# Editing a minibinder against a YCII-related domain protein

The target is a YCII-related domain-containing protein from the Terrabacteria group.

Target sequence: MRYMLTFYAIEDEWMALPQSEREAGVADIGKWFAEHAGSGRIVEGHRLARGTKTVRLGRVRKKDLPMVSDGPFIEAKESVGSYAVVDVKDEDEAIAIAKRWPGGGAVEVRPVAD

Starting binder: LKYIMENLELILTKNENVNDQEYRLMTVDMLLEESDLSIEELKEVLSKLKKIRDVIEEIRKSGKASEEKLKKMERMLDRVIKNVEKKIKEKESN

Predicted starting complex, target first:
Amino acid sequence: MRYMLTFYAIEDEWMALPQSEREAGVADIGKWFAEHAGSGRIVEGHRLARGTKTVRLGRVRKKDLPMVSDGPFIEAKESVGSYAVVDVKDEDEAIAIAKRWPGGGAVEVRPVAD
Amino acid sequence: LKYIMENLELILTKNENVNDQEYRLMTVDMLLEESDLSIEELKEVLSKLKKIRDVIEEIRKSGKASEEKLKKMERMLDRVIKNVEKKIKEKESN
């Protein structure tokens, strides 16, 4: 069964860490990816760069004009820093591997619709 | 530098599991964004990255990994090498 894991972080909290602790945190994130890729659980996963833009499409099935703005659709201190699609036995396994994410913040675990 | 070299050494010495090695290279790329390396340190990283081409070729000859997986690893390696070369150029411009 496939789940999308979305890793939210608070950038200000990351940048407040000493550089050595930021480096250690990234190294730990890398180990998390390598471990689960090595066991065949990672379908795909990437770090996401800064520079989110939002395209607002308006109402469903209406011909509203699209608008582009800087930043995420939902204004929050948390932002998406990484994602992974995992192939696991069930939701409990998806949650178990998400609990081991070392990046802090939050992880959304969402089933992929087939 | 420490975590970058640790990941590169794991690739250079543990060449049988291609699945995790792509993510080891991704980790190096992420660490380059968090680190402030000297030109000399960046050149050392570049030298090790170039040796990883030999690792990929050894795996290709062994038949232990699909060509598609090897091409994914090669693309990640090329991306990391370009990132290091860019950082060297930026520091040489200062």

All structures and binding outcomes here are computer predictions, not measurements.

## The two ends of the binder's second helix

Round 1 tries R24L and S35N, and the binder is predicted to stick far worse than the starting design. Originally, binder R24 rests against target A34, and binder S35 hydrogen-bonds to target E23. The variant cannot be placed reliably on the target, so no new contacts explain the drop. The start remains the working design.

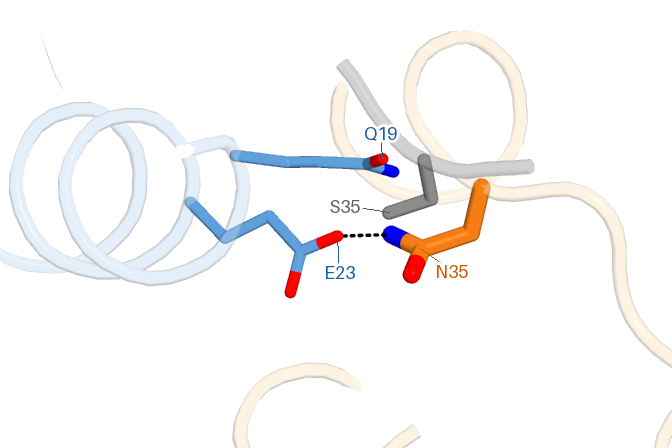
Binder edit S35N near target Q19 and E23, with the old side chain in gray, the new one in orange and target residues in blue. Each close-up shows one of several predicted models, with close polar atoms joined by dashes; the discussion ignores those that don't recur across predictions.

With L1G and D20Q in round 2, the binder is expected to bind more tightly. Binder position 1 makes no lasting contact either way. Binder D20 lay against target A34, while the longer, neutral glutamine hydrogen-bonds to that residue's backbone and touches target G38. The extra reach may help, though neither edit is tested alone. Both enter the working design.

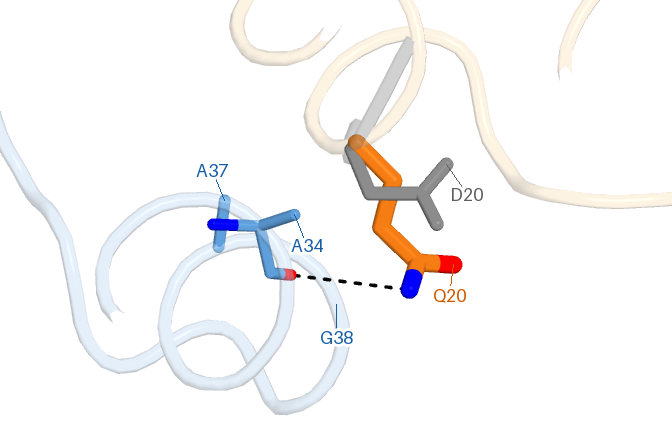
Binder edit D20Q beside target A34, A37 and G38.

Round 3 brings N17Q and Q20A, with no real change in predicted binding. The binder's hydrogen bonds to the backbone of target G38 and A34 give way to simple packing. Binder N19 gains a bond to the backbone of target A37, which may compensate. Neither edit is kept.

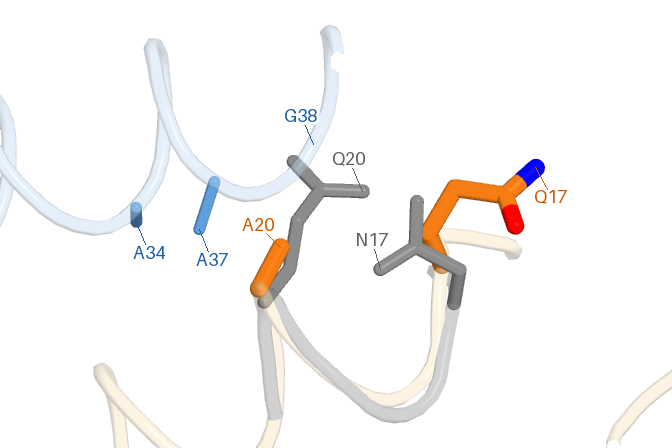
Binder edits Q20A and N17Q beside target A34, A37 and G38.

Under N19K and E22F in round 4, the computed affinity rises. Like the asparagine before it, binder K19 touches target A37, but it also hydrogen-bonds to the backbone of target I42 and V43. Binder F22 settles against target H46, where the glutamate had no stable contact. A long hydrogen-bond donor and an added ring could each contribute, and both are carried forward.

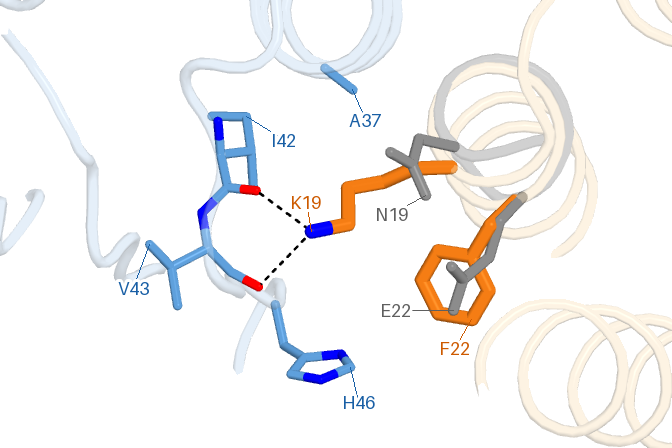
Binder edits N19K and E22F with target A37, I42, V43 and H46.

## Along the face of the helix

In round 5, the binder bearing Y23F and V84A is predicted to stick about as well as the working design. Without its hydroxyl, binder residue 23 loses a hydrogen bond to the backbone of target G45, but the ring still nestles against target F33, A37, I42 and G45. Binder position 84 has no regular target partner before or after. The edits are set aside.

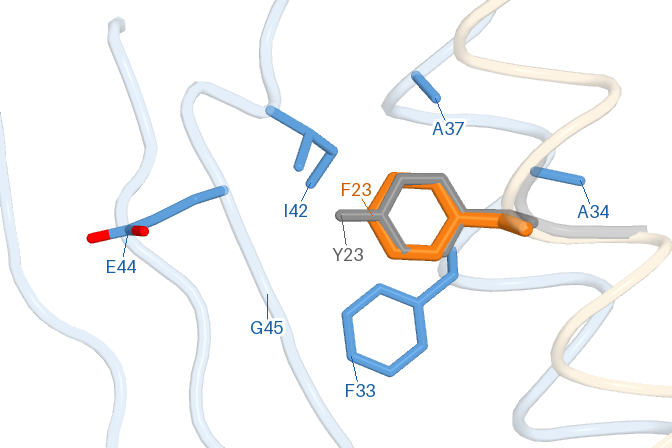
Binder edit Y23F among target F33, A37, I42 and G45.

With Q20R and E34K in round 6, the binder is expected to bind far less tightly. Binder R20 touches target A34 but lacks the glutamine's hydrogen bond. Binder K34 meets target V26 but loses the salt bridge to target R22, plausibly a costly exchange, since both side chains are now positive. Both edits are dropped.

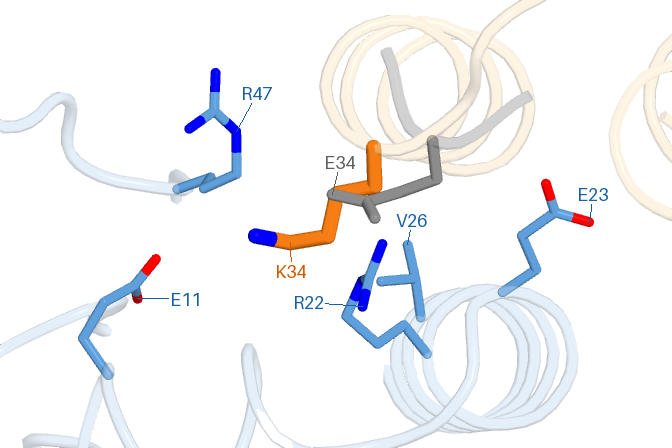
Binder edit E34K near target R22, E23, V26 and R47.

Round 7 pairs N17S with Y23F, and predicted binding is level with the working design, which stays. The binder loses its hydrogen bonds to the backbone of target G38 and G45, while the ring at 23 keeps its neighbours. Neither bond appears essential.

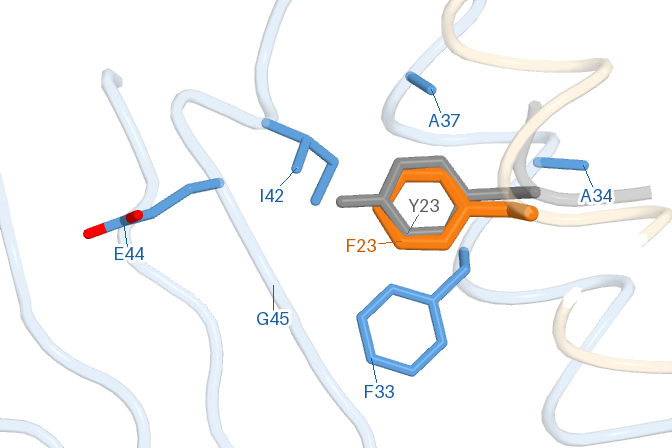
Binder edit Y23F with target F33, A37, I42 and G45.

Under Y23L and D36E in round 8, the modelled affinity falls, and the pair is discarded. Of the tyrosine's partners, binder L23 retains only target F33, and binder K19 and Q20 lose their bonds to target V43 and A34. Binder position 36 only grazes the target either way. Leucine probably covers this broad, largely nonpolar patch less well than a ring.

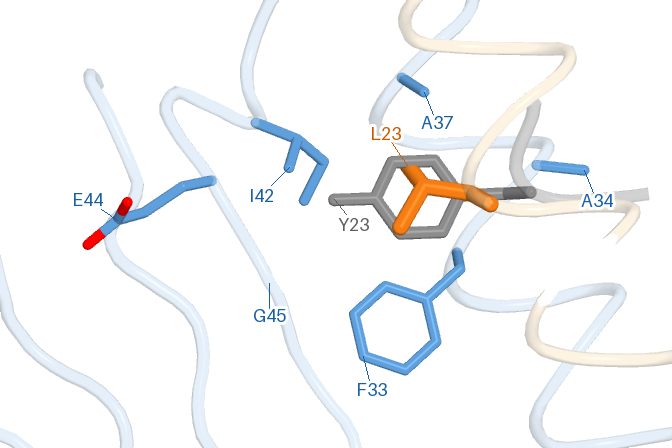
Binder edit Y23L among target F33, A37, I42 and G45.

## The patch around target V26 and the binder's loops

Round 9 introduces L31F and E34H, a large predicted step back from the working design. Binder F31 keeps the leucine's contacts with target E23 and V26 and adds target A27. Binder H34 leans on target R22 and V26 but forms no salt bridge. Added packing seems no substitute for the charge pair, though the bulkier F31 could also be at fault.

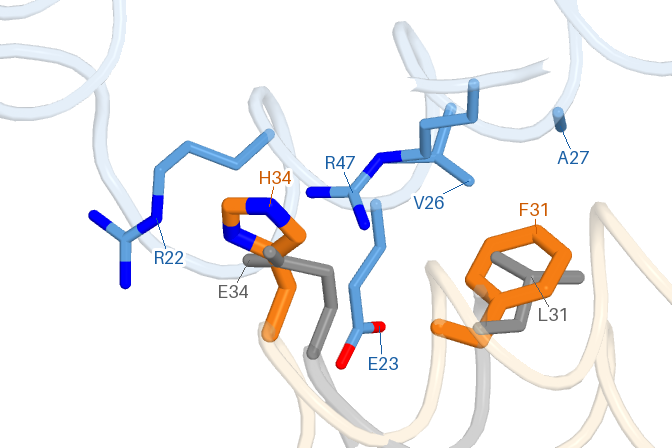
Binder edits E34H and L31F near target R22, E23, V26 and A27.

In round 10, the binder bearing N17Y and D36L is predicted to stick far worse than the working design. There, binder N17 bonds to the backbone of target G38, and binder D36 brushes target Q19. Both loop positions become more hydrophobic, but without a trustworthy model of the complex, the cause is unclear.

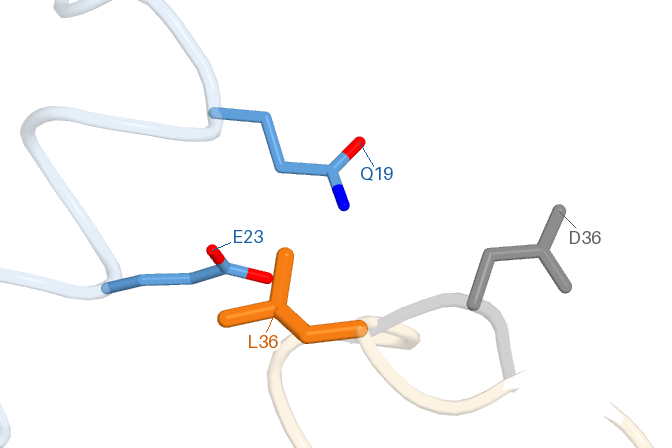
Binder edit D36L near target Q19 and E23, with the variant laid onto the working design's pose.

With R24V and L31Y in round 11, the binder is expected to bind far less tightly, so neither is kept. Binder position 24 skims target A34 before and after. Binder Y31 retains target E23 but loses target V26, and binder Y3 loses target E23 and A24. The larger ring may fit poorly and disturb nearby packing.

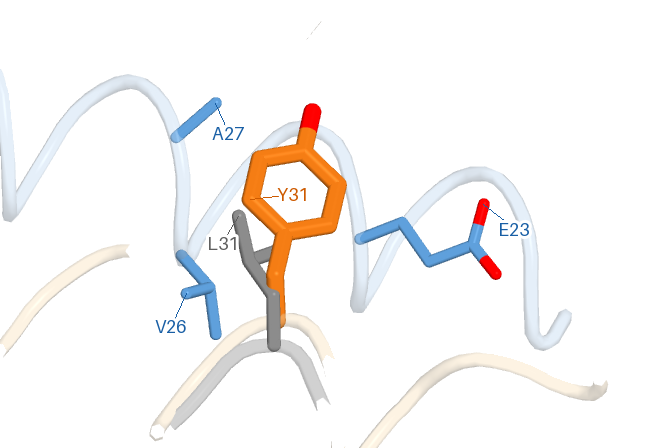
Binder edit L31Y beside target E23, V26 and A27.

Under L31Q and E34Q in round 12, the computed affinity drops sharply. Binder Q31 makes only glancing contact with target V26 and A27, and neutral binder Q34 loses the salt bridge to target R22. Binder S35 also loses its bond to target E23. Amides seem to replace neither the greasy contact nor the charge, and the working design stands.

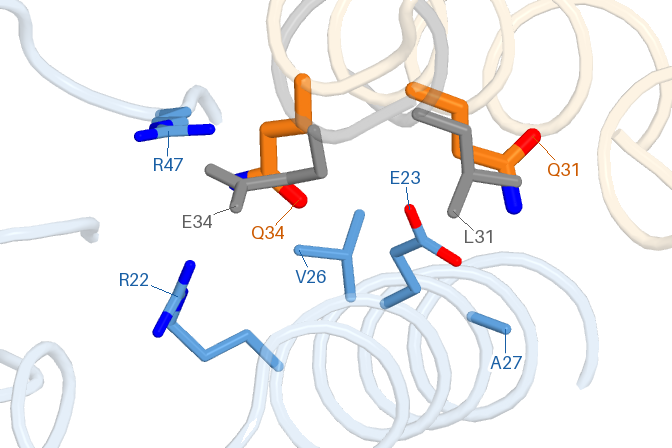
Binder edits E34Q and L31Q near target R22, E23, V26 and A27.

Round 13 combines Y23F and L31M, a predicted regression that is not carried forward. Binder F23 again packs as the tyrosine does, minus the hydrogen bond. Binder M31 holds target V26 but trades target E23 for A27. Since Y23F is tolerated in its other pairings, methionine is the likelier cause.

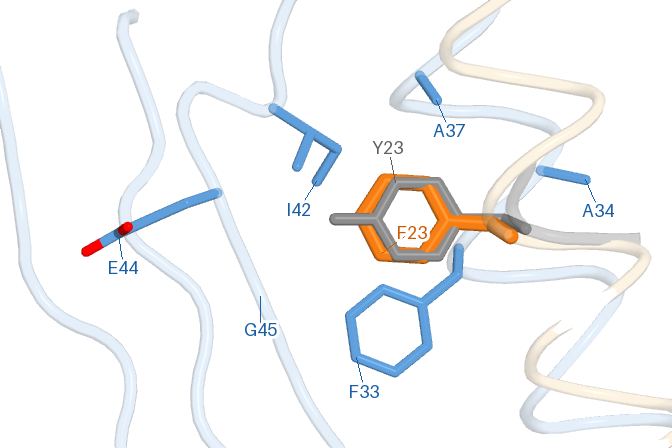
Binder edit Y23F beside target F33, A37, I42 and G45.

In round 14, the binder bearing N17L and K19L is predicted to stick about as well as the working design. Hydrogen bonds to the backbone of target G38, I42 and V43 disappear, but binder L19 lies against target A37 and I42. Nonpolar contact may make up the difference. The working design keeps N17 and K19.

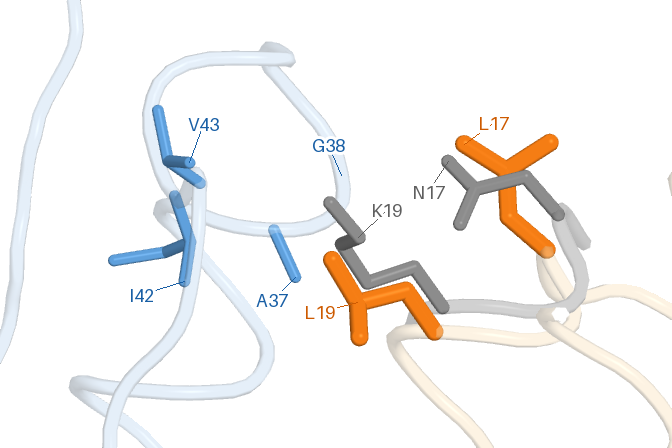
Binder edits K19L and N17L with target A37, G38, I42 and V43.

## The middle of the interface

With M30A and L31Q in round 15, the binder is expected to bind far less tightly. Binder M30 spans target V26 and R47, whereas alanine reaches only R47. Binder Q31 touches target V26 but loses target E23. Less hydrophobic cover for that valine is a plausible cause, and both edits are dropped.

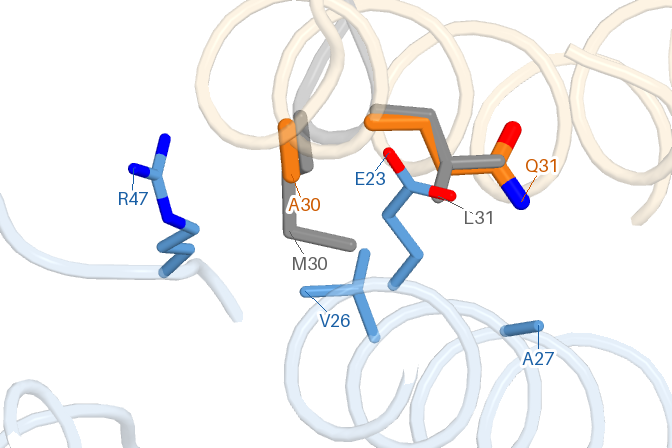
Binder edits L31Q and M30A near target E23, V26, A27 and R47.

Round 16 tries N17D and T27L, a large predicted decline from the working design. Before the edits, binder N17 bonds to target G38, and binder T27 sits on target G30. Glycine allows helices to approach closely, so leucine may be too big, but the variant yields no dependable bound structure to check this against.

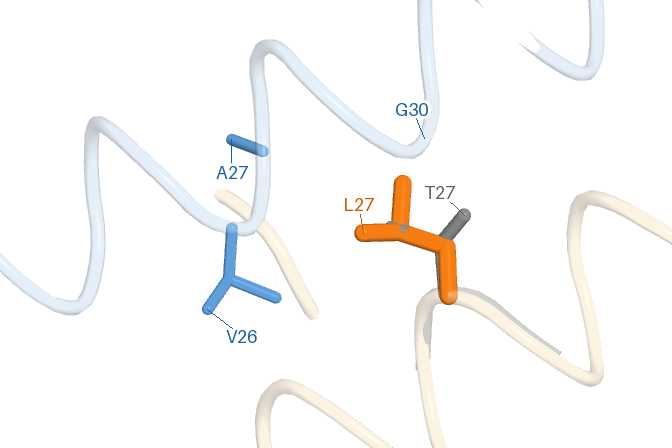
Binder edit T27L beside target V26, A27 and G30.

Under Q20N and T27I in round 17, the modelled affinity falls steeply, and neither is adopted. Binder N20 bonds to the backbone of target G38 instead of A34, and binder K19 loses its bond to target V43. Binder I27 still meets target G30. Its added bulk may matter, though the contacts do not settle this.

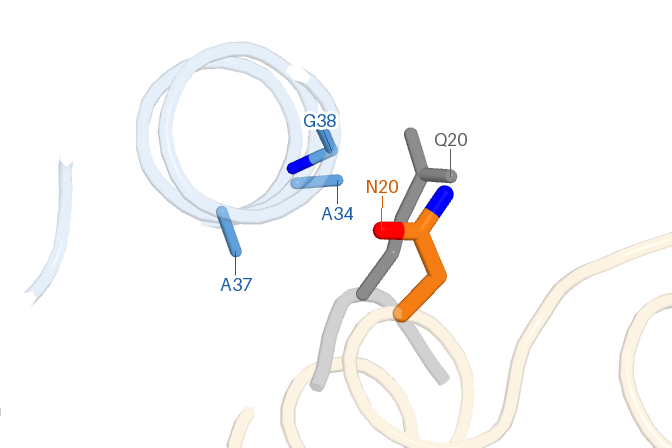
Binder edit Q20N beside target A34, A37 and G38.

In round 18, the binder bearing Y23R and E34D is predicted to stick far worse than the working design. No reliable complex emerges. Arginine may suit the nonpolar patch at target F33 and I42 poorly, and the shorter aspartate may fall short of target R22, but both ideas are conjecture.

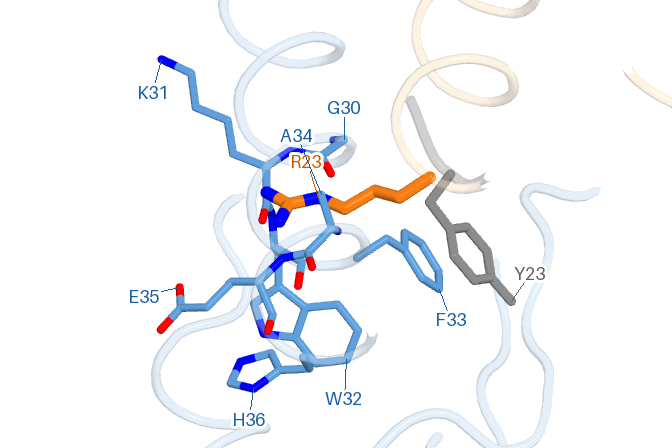
Binder edit Y23R near target G30, F33 and A34, with the variant laid onto the working design's pose.

## What this target wants

The best design comes from round 4. It carries L1G, N19K, D20Q and E22F, and is predicted, with a confidently modelled interface, to bind far better than the start.

Final binder: GKYIMENLELILTKNENVKQQFYRLMTVDMLLEESDLSIEELKEVLSKLKKIRDVIEEIRKSGKASEEKLKKMERMLDRVIKNVEKKIKEKESN

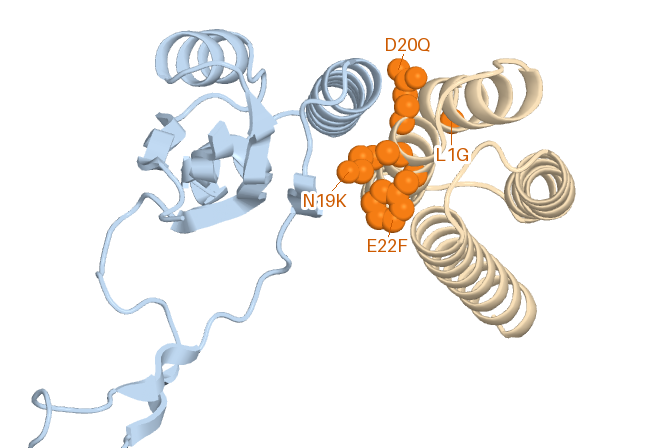
The final complex, with the target in pale blue, the binder in pale orange and side chains that differ from the start as orange spheres.

The predictions favor an interface carried by the binder's second helix, though paired edits make each position's role an inference. Binder position 23 wants an aromatic ring against target F33, A37 and I42, with the hydroxyl optional. A compact binder T27 suits target G30, binder M30 and L31 cover target V26, and binder E34 offers a negative charge to target R22.

The predicted gains come with edits at the start of that helix, where binder K19 and Q20 reach the target backbone and binder F22 meets target H46. Positions 17, 19 and 20 accept some alternatives, so their individual hydrogen bonds look negotiable. The predictions argue against removing the binder's ring at 23, adding bulk at 27, trimming M30, or replacing L31 or E34.